# Side-chain replacements in a minibinder against a CdiI immunity protein

The target is a CdiI immunity protein domain-containing protein from Curtobacterium.

Target sequence: MENNEFFREVAARAPEFKSLLAAEFNYDWELDWPDVESVLVHDLDGASYSENEQYRDELDYLLDALPTEGVADEFFKFVGSGLSPKADLGKSARTWMVELRDRVEKNCAIKEGDAG

Starting minibinder, 69 residues: PPPPPPPPPSRRRRARRRRRPAERLDSLFPNFLDFLDFYRDAAAGGLLNPESFARRLRRYDEMFRRILA

This is the structural model for those sequences.
């Protein structure tokens, strides 16, 4: 188990992603959402340019701060997420985070206009 | 004494529905308080996104309304 002080500090640097994991993917999230994709459509694709920029910057930070799959898995547990990327998606947490980073970067390009 | 309750179903089970309102509130209310604490800290650190805060508050309102309906 990683140091709880470290994880609290990491989460404090990534409020949007922490909130996605803990608020939208709360332990009863499946009562509100049919699947993970529907959450992402709402929370990433449906979010503003500014929100997607913050997600991108946070995910860049998180992927650097949580360099291994084991540490990333423990971070998801620490923030109290109701989502397990392995159990729910068949993916490691870091693989899923990379996919989300790519997704929000594409959203930024779309929402700012065709930057290119 | 009555037998212990069965363990809760896994998060992936499709039969995991119709939780009682009290059980849902017991998990959602602390979750909401944590959200407020965390966004207060984000604001102090210059990381508050007002659009995200507004969206999250609306989501919590929707979740609470469904439990209390």
């Amino acid at each position: 188990m990683e140091n709880n002080e470290f994880f609290r500090e990491v989460a404090a640097r990534a409020p949007e992603f922490k909130s996605l994991l803990a608020a939208e993917f709360n332990y009863d999230w499946e009562l509100d959402w049919p699947d993970v994709e529907s959450v992402l459509v709402h929370d990433l694709d449906g979010a503003s340019y500014s929100e997607n920029e913050q997600y991108r910057d946070e995910l860049d930070y998180l992927l650097d701060a949580l360099p291994t799959e084991g540490v990333a898995d423990e971070f998801f547990k620490f923030v109290g997420s109701g989502l397990s990327p392995k159990a729910d998606l068949g993916k490691s947490a870091r693989t899923w985070m990379v996919e989300l980073r790519d997704r929000v970067e594409k959203n930024c390009a779309i929402k700012e206009g065709d930057a290119g | 004494p009555p037998p212990p309750p069965p363990p809760p179903p896994s998060r992936r089970r499709r039969a995991r529905r119709r939780r009682r309102p009290a059980e849902r509130l017991d998990s959602l209310f602390p979750n909401f308080l944590d959200f407020l604490d965390f966004y207060r800290d984000a604001a102090a650190g210059g990381l508050l996104n007002p659009e995200s805060f507004a969206r999250r508050l609306r989501r919590y309102d929707e979740m609470f309304r469904r439990i209390l309906a």

All structures and outcomes here are computed predictions, unconfirmed by experiment.

1. The starting design is the first template, meaning the best design so far. R11M replaces a binder loop arginine that rests against target G82 and hydrogen-bonds to its backbone. As long as R11M is included, the binder is predicted to fall far short of the template. M11 finds no lasting partner, and binder A42 and L47 lose contact with target P15. Methionine's side chain cannot donate a hydrogen bond, which may explain part of the loss.

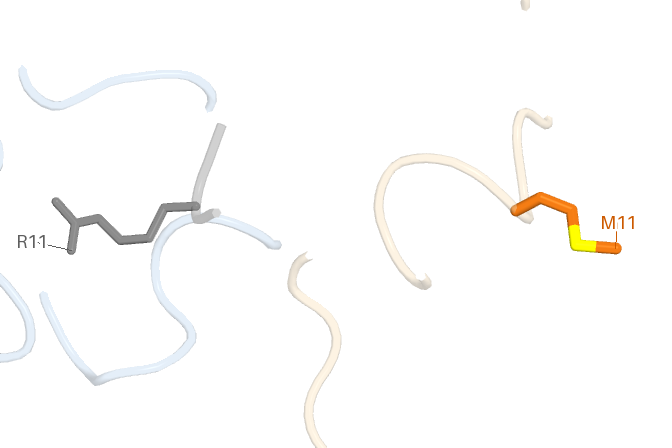
R11M, with the old binder laid onto the new pose, the old side chain gray and the new one orange; target residues, otherwise blue, are too distant to be drawn. Dashes in these pictures mark polar contacts in a single prediction; only those that persist from model to model count as bonds in the text.

2. R11K puts lysine in place of the same arginine beside target G82. Set against the template, the variant's predicted binding is judged far worse. K11 makes no stable contact, the binder shifts, and its F38 leaves target A11 and K18. Positive charge alone seems insufficient here, so arginine's reach or hydrogen-bonding geometry may matter.

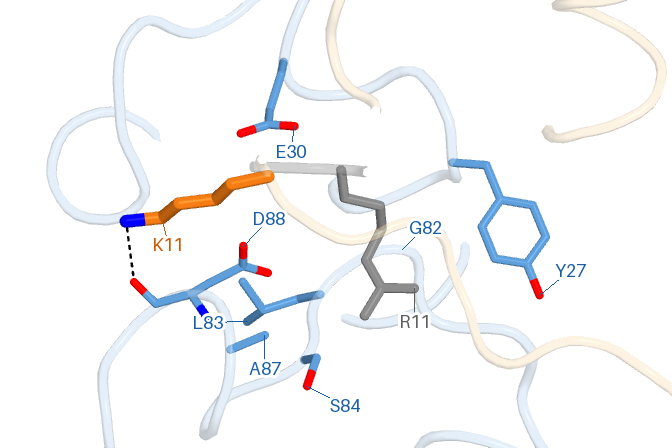
R11K, shown with target residues including G82, L83, S84 and D88.

3. R56L alters binder helix 2, where R56 forms salt bridges with target E24 and D43, hydrogen-bonds to Y55 and the E16 backbone, and lies against S19. Compared with the template, R56L is predicted to reduce affinity. Leucine keeps only the S19 contact, and the binder settles into a different position. This acidic patch probably needs a charged hydrogen-bond donor more than a hydrocarbon.

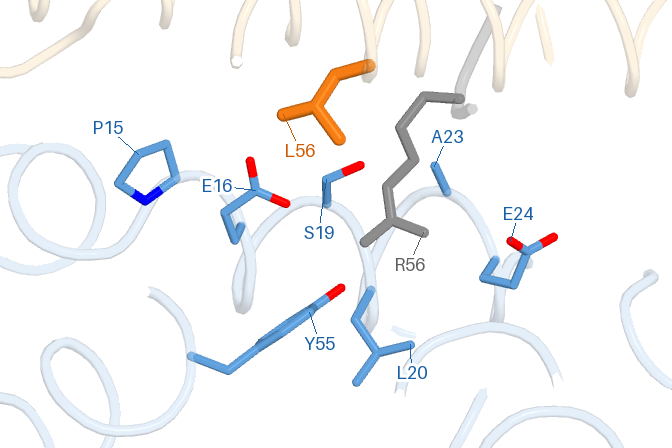
R56L among target residues including E16, S19, E24 and Y55.

4. M63Q replaces a methionine in binder helix 2 that only grazes target A23, N26 and D32. Predicted affinity improves, and the variant becomes the template. Q63 hydrogen-bonds to target N26, while binder R55 gains packing against target H42. Glutamine is about as long as methionine, and its amide probably turns a loose contact into a specific one.

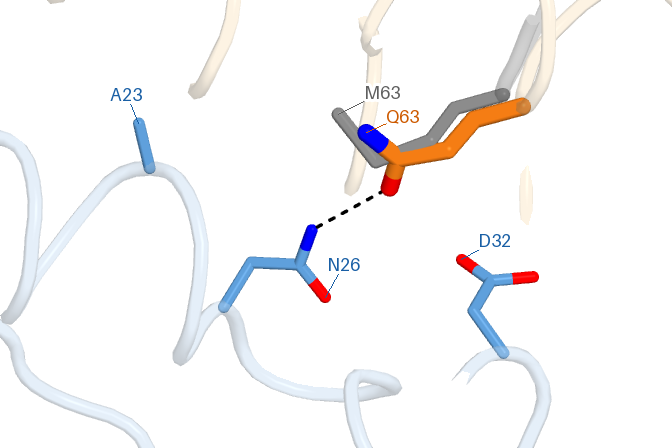
M63Q with target A23, N26 and D32.

5. S10Q changes a binder loop serine that has no consistent partner on the target. Should it be adopted, the target is expected to be held about as tightly as before, so the template stays. Q10 also makes no lasting contact, which likely explains the indifference.

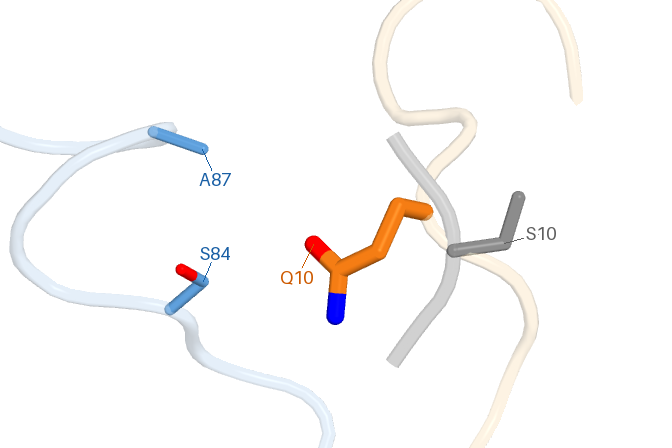
S10Q with target S84 and A87.

6. R19Q/Q63A replaces binder loop residue R19, which touches target Y27 and pairs with D28, and binder Q63, which hydrogen-bonds to target N26. With both included, the binder is predicted to underperform the template by a wide margin. It can no longer be placed reliably on the target. Glutamine lacks the charge for a salt bridge and alanine lacks an amide, but the two effects cannot be separated.

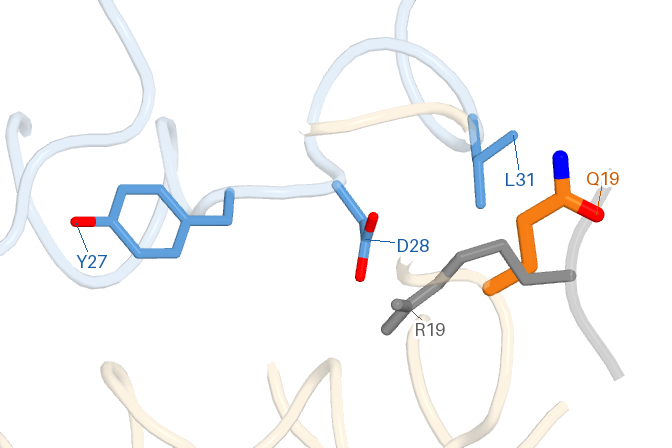
R19Q with target Y27, D28 and L31.

7. R13I/R55A removes two binder arginines: R13 pairs with target D88, and R55 lies against target H42 while bridging to D43 and E51. The variant's computed binding is judged much worse than the template's. I13 has no stable partner, A55 merely touches target E51, and the binder shifts. Its R12 and R59 take up target D88 and D43, respectively, apparently without compensating. Either replacement could be responsible.

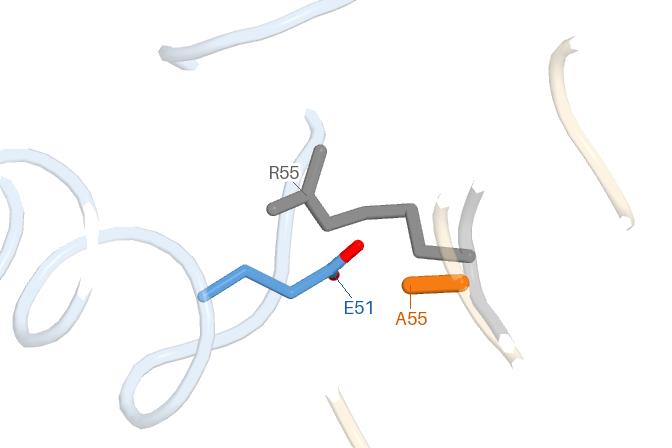
R55A with target E51, the old binder laid onto the new pose.

8. R24Y/L47A changes binder R24, in helix 1 against target L31, and binder L47, a loop residue that contacts target R13 and P15 and hydrogen-bonds through its backbone to Q54. Relative to the template, the pair is predicted to reduce affinity sharply. No dependable bound arrangement emerges. Alanine may be too small to supply leucine's packing, or the rigid tyrosine ring may fit poorly.

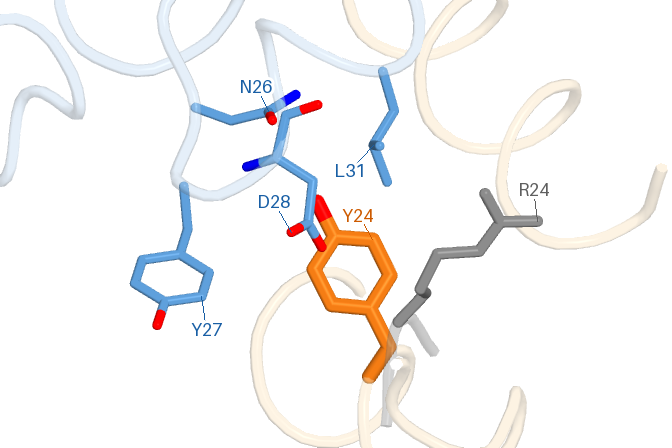
R24Y with target N26, Y27, D28 and L31, the variant laid onto the earlier design's pose.

9. L47K/S52D/R59G changes three binder residues. L47 sits against target R13 and P15; S52 hydrogen-bonds to target E16 and, through its backbone, E51; R59 bridges to target E24 and D32 while lying against W33 and H42. Predicted affinity is greatly diminished from the template's, and the binding position is uncertain. Each replacement has a plausible cost: lysine brings charge to a packing site, aspartate faces target acids, and glycine removes a side chain that formed salt bridges.

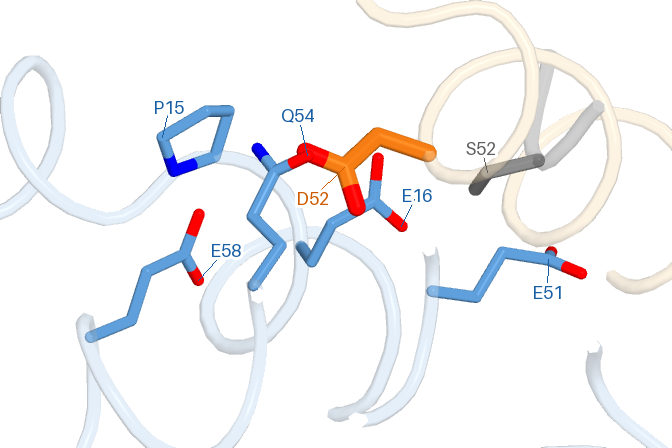
S52D with target residues including E16, E51 and Q54, the variant laid onto the earlier design's pose.

10. R17P/R56H replaces binder R17, a loop residue without a regular partner, and binder R56, which in this template forms salt bridges with target E16, E24 and D43. Should the pair be adopted, the target is expected to be held far more weakly. The complex is too uncertain to assign new contacts. Histidine is shorter than arginine and mostly uncharged, making it the likelier cause in light of trial 3, although it is not tested alone.

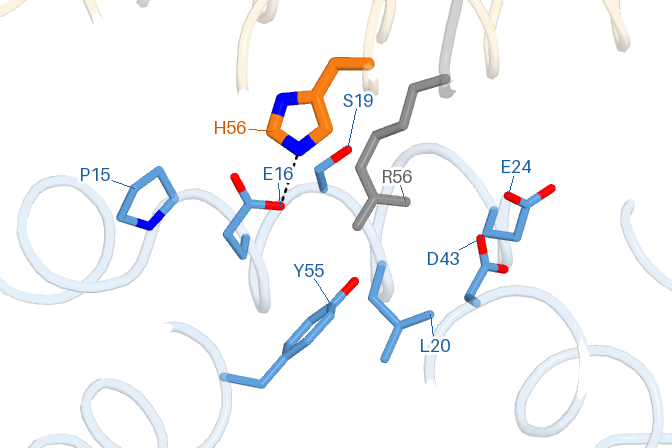
R56H among target residues including E16, E24, D43 and Y55.

11. R14K/D34Q/Q63N alters binder R14, a loop residue with no persistent contact; D34, which pairs with target K18 from helix 1; and Q63, the partner of target N26. As long as all three are present, the binder is predicted to trail the template badly. It finds no well-defined position. Neutralizing D34 forfeits a salt bridge, and asparagine may be too short to reach N26, but neither explanation is isolated.

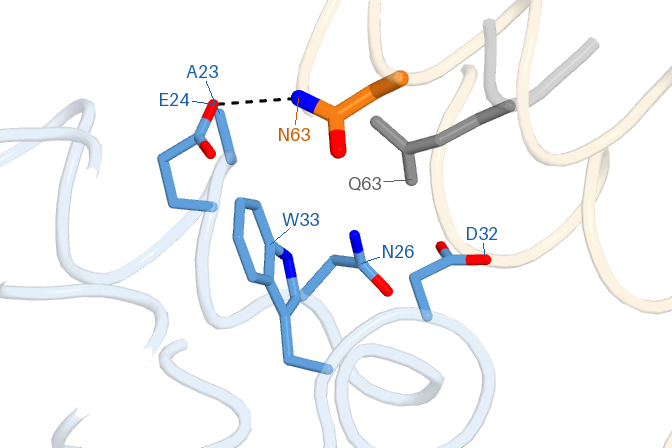
Q63N with target residues including A23, N26 and D32.

12. P6L/G45R changes a loop proline and a helix 1 glycine of the binder, neither in regular contact with the target. The variant's predicted binding is judged better, and it becomes the template. R45 forms a salt bridge with target E9 and lies against A12, while binder R17 gains contact with target L31. L6 remains unengaged. The contacts suggest a benefit from reaching another target acid, though an indirect contribution from P6L cannot be excluded.

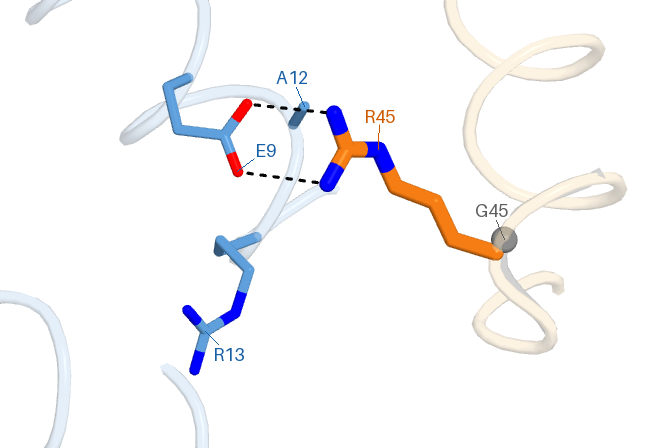
G45R with target E9, A12 and R13.

13. R24A/F35R modifies binder helix 1, where R24 leans on target L31 and F35 lightly brushes target S19 and A23. Compared with the template, the pair is predicted to lower affinity greatly. No trustworthy placement results. Alanine may give up the packing at L31, or F35 may support the binder's own fold in a way that arginine cannot.

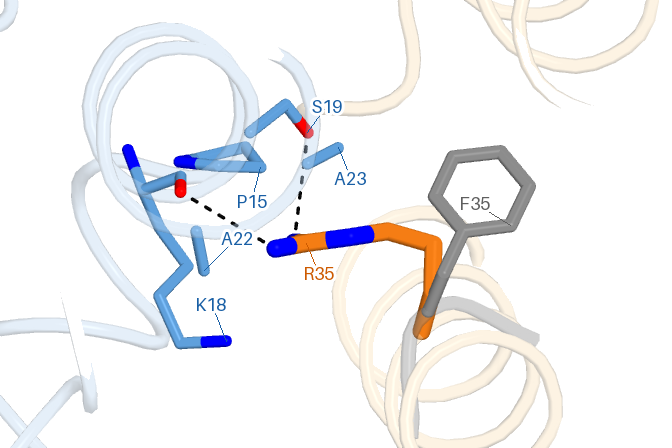
F35R with target residues including K18, S19 and A23.

14. N49S/R55Q replaces binder loop residue N49, which hydrogen-bonds to target S50 and Q54, and binder R55, which touches target H42 and pairs with E51. Modelled affinity is far below the template's, with no convincing bound structure. Serine may be too short for asparagine's partners, and glutamine cannot form a salt bridge. As in trial 7, R55 is implicated without being tested alone.

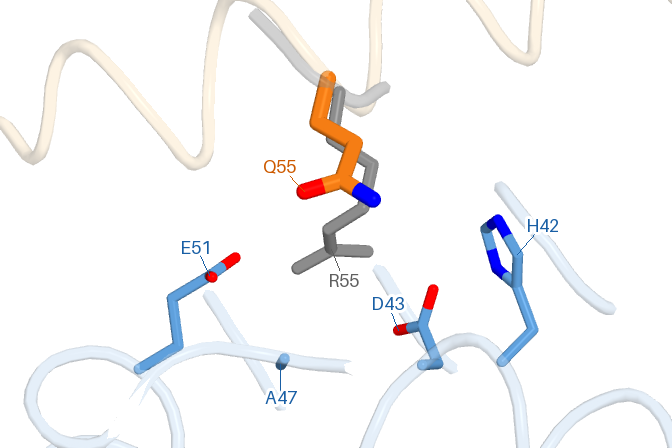
R55Q with target H42, D43, A47 and E51, the variant laid onto the earlier design's pose.

15. P9A/R17P/S52G changes binder loop residues P9 and R17, which touch target A87 and L31 respectively, and binder S52 in helix 2, which hydrogen-bonds to target E16 and E51. With these adopted, the target is predicted to be held more tightly, and the variant becomes the template. A9 and P17 have no lasting contacts, and G52 only skims its former partners. However, binder N49 now meets target E16 and the S50 backbone, and binder Y39 meets target S19, while binder R56 loses its bonds to E16. Removing the serine side chain may let its neighbors settle closer, but the contacts do not clearly explain the gain or assign it to one replacement.

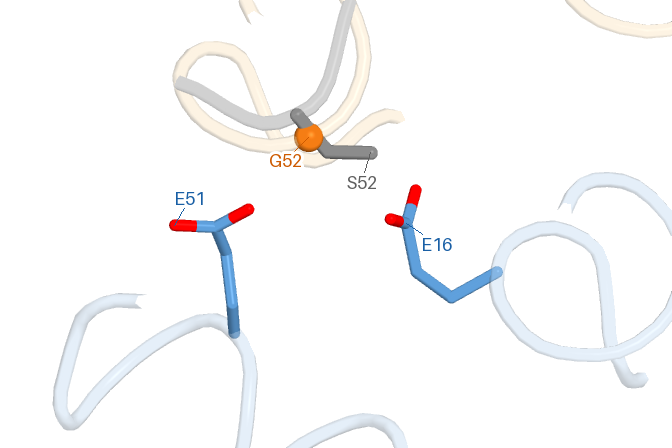
S52G with target E16 and E51.

16. Y39D replaces a tyrosine in binder helix 1 that hydrogen-bonds to target E16 and rests against S19. As long as it carries Y39D, the binder is expected to bind far less well than the template. D39 scarcely reaches target P15 and S19, and binder R56 loses its salt bridge with target E24 while regaining one with E16. Aspartate is probably too short for tyrosine's role, and it brings negative charge to an acidic surface.

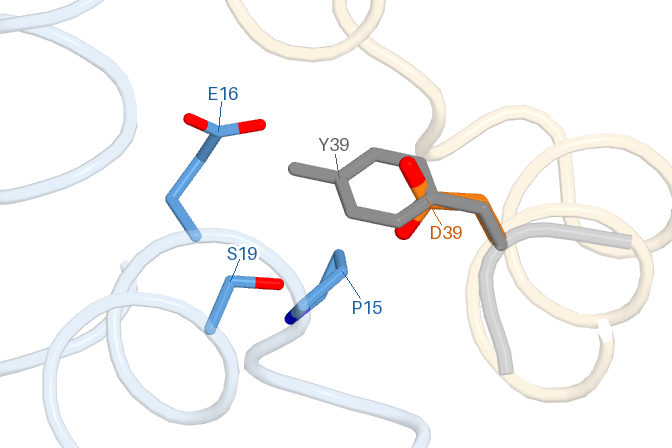
Y39D with target P15, E16 and S19.

17. R19L/Y39L puts leucine in place of binder R19, the partner of target Y27 and D28, and binder Y39, the partner of target E16 and S19. Compared with the template, the pair is predicted to reduce affinity severely. The bound arrangement is unresolved. Leucine can supply neither the salt bridge nor the hydrogen bond, so both changes may contribute, consistent with trials 6 and 16.

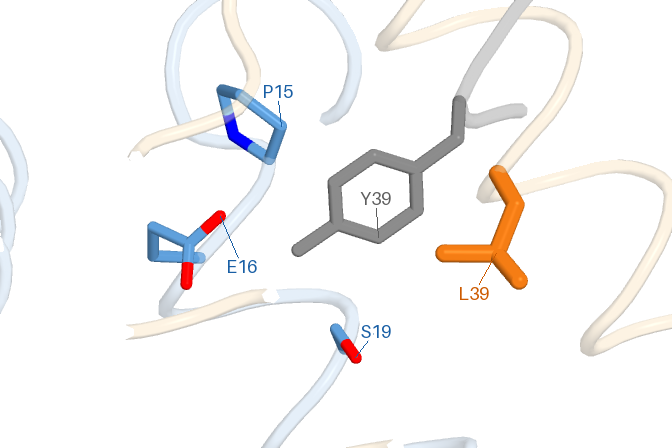
Y39L with target P15, E16 and S19, the variant laid onto the earlier design's pose.

The best design is the template from trial 15, which carries P6L/P9A/R17P/G45R/S52G/M63Q. It is predicted to bind far better than the starting design, and its interface is modelled with confidence.

Final sequence: PPPPPLPPASRRRRARPRRRPAERLDSLFPNFLDFLDFYRDAAARGLLNPEGFARRLRRYDEQFRRILA

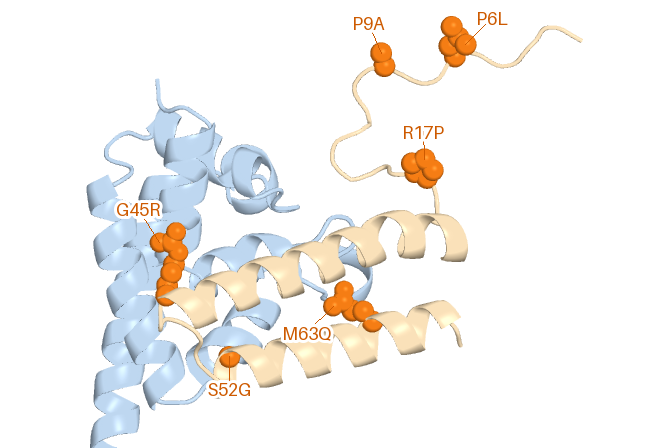
The whole final complex, with the target pale blue, the binder pale orange and the side chains that differ from the start as orange spheres.

The predictions favor a binder that meets this target's acids with long, positively charged side chains. In binder helix 2, R55 pairs with target E51, R56 with E24 and D43, R59 with E24 and D32, and R66 with D32. Elsewhere, binder R45 reaches target E9, R19 reaches D28, and R14 reaches E30 and D88. Of these, only R56 is tested alone. Arginine is also preferred to methionine or lysine at binder position 11 in the starting design, although it has no regular contact in the final complex.

Between the charges, the predictions favor hydrogen-bonding side chains of suitable length: binder Y39 for target E16, Q63 for N26 and, on less direct evidence, N49 for S50 and Q54. Binder F38, A42 and L47 supply nonpolar packing around target P15, and binder D34 offers an acid to target K18. Serine or glycine is accommodated at binder position 52, and position 10 takes serine or glutamine about equally.

The predictions disfavor short or uncharged substitutes for the helix 2 arginines at 55, 56 and 59, and new acids facing target E16. Variants that shrink or charge binder L47, or replace binder R24, also fare poorly, although those replacements always come with others.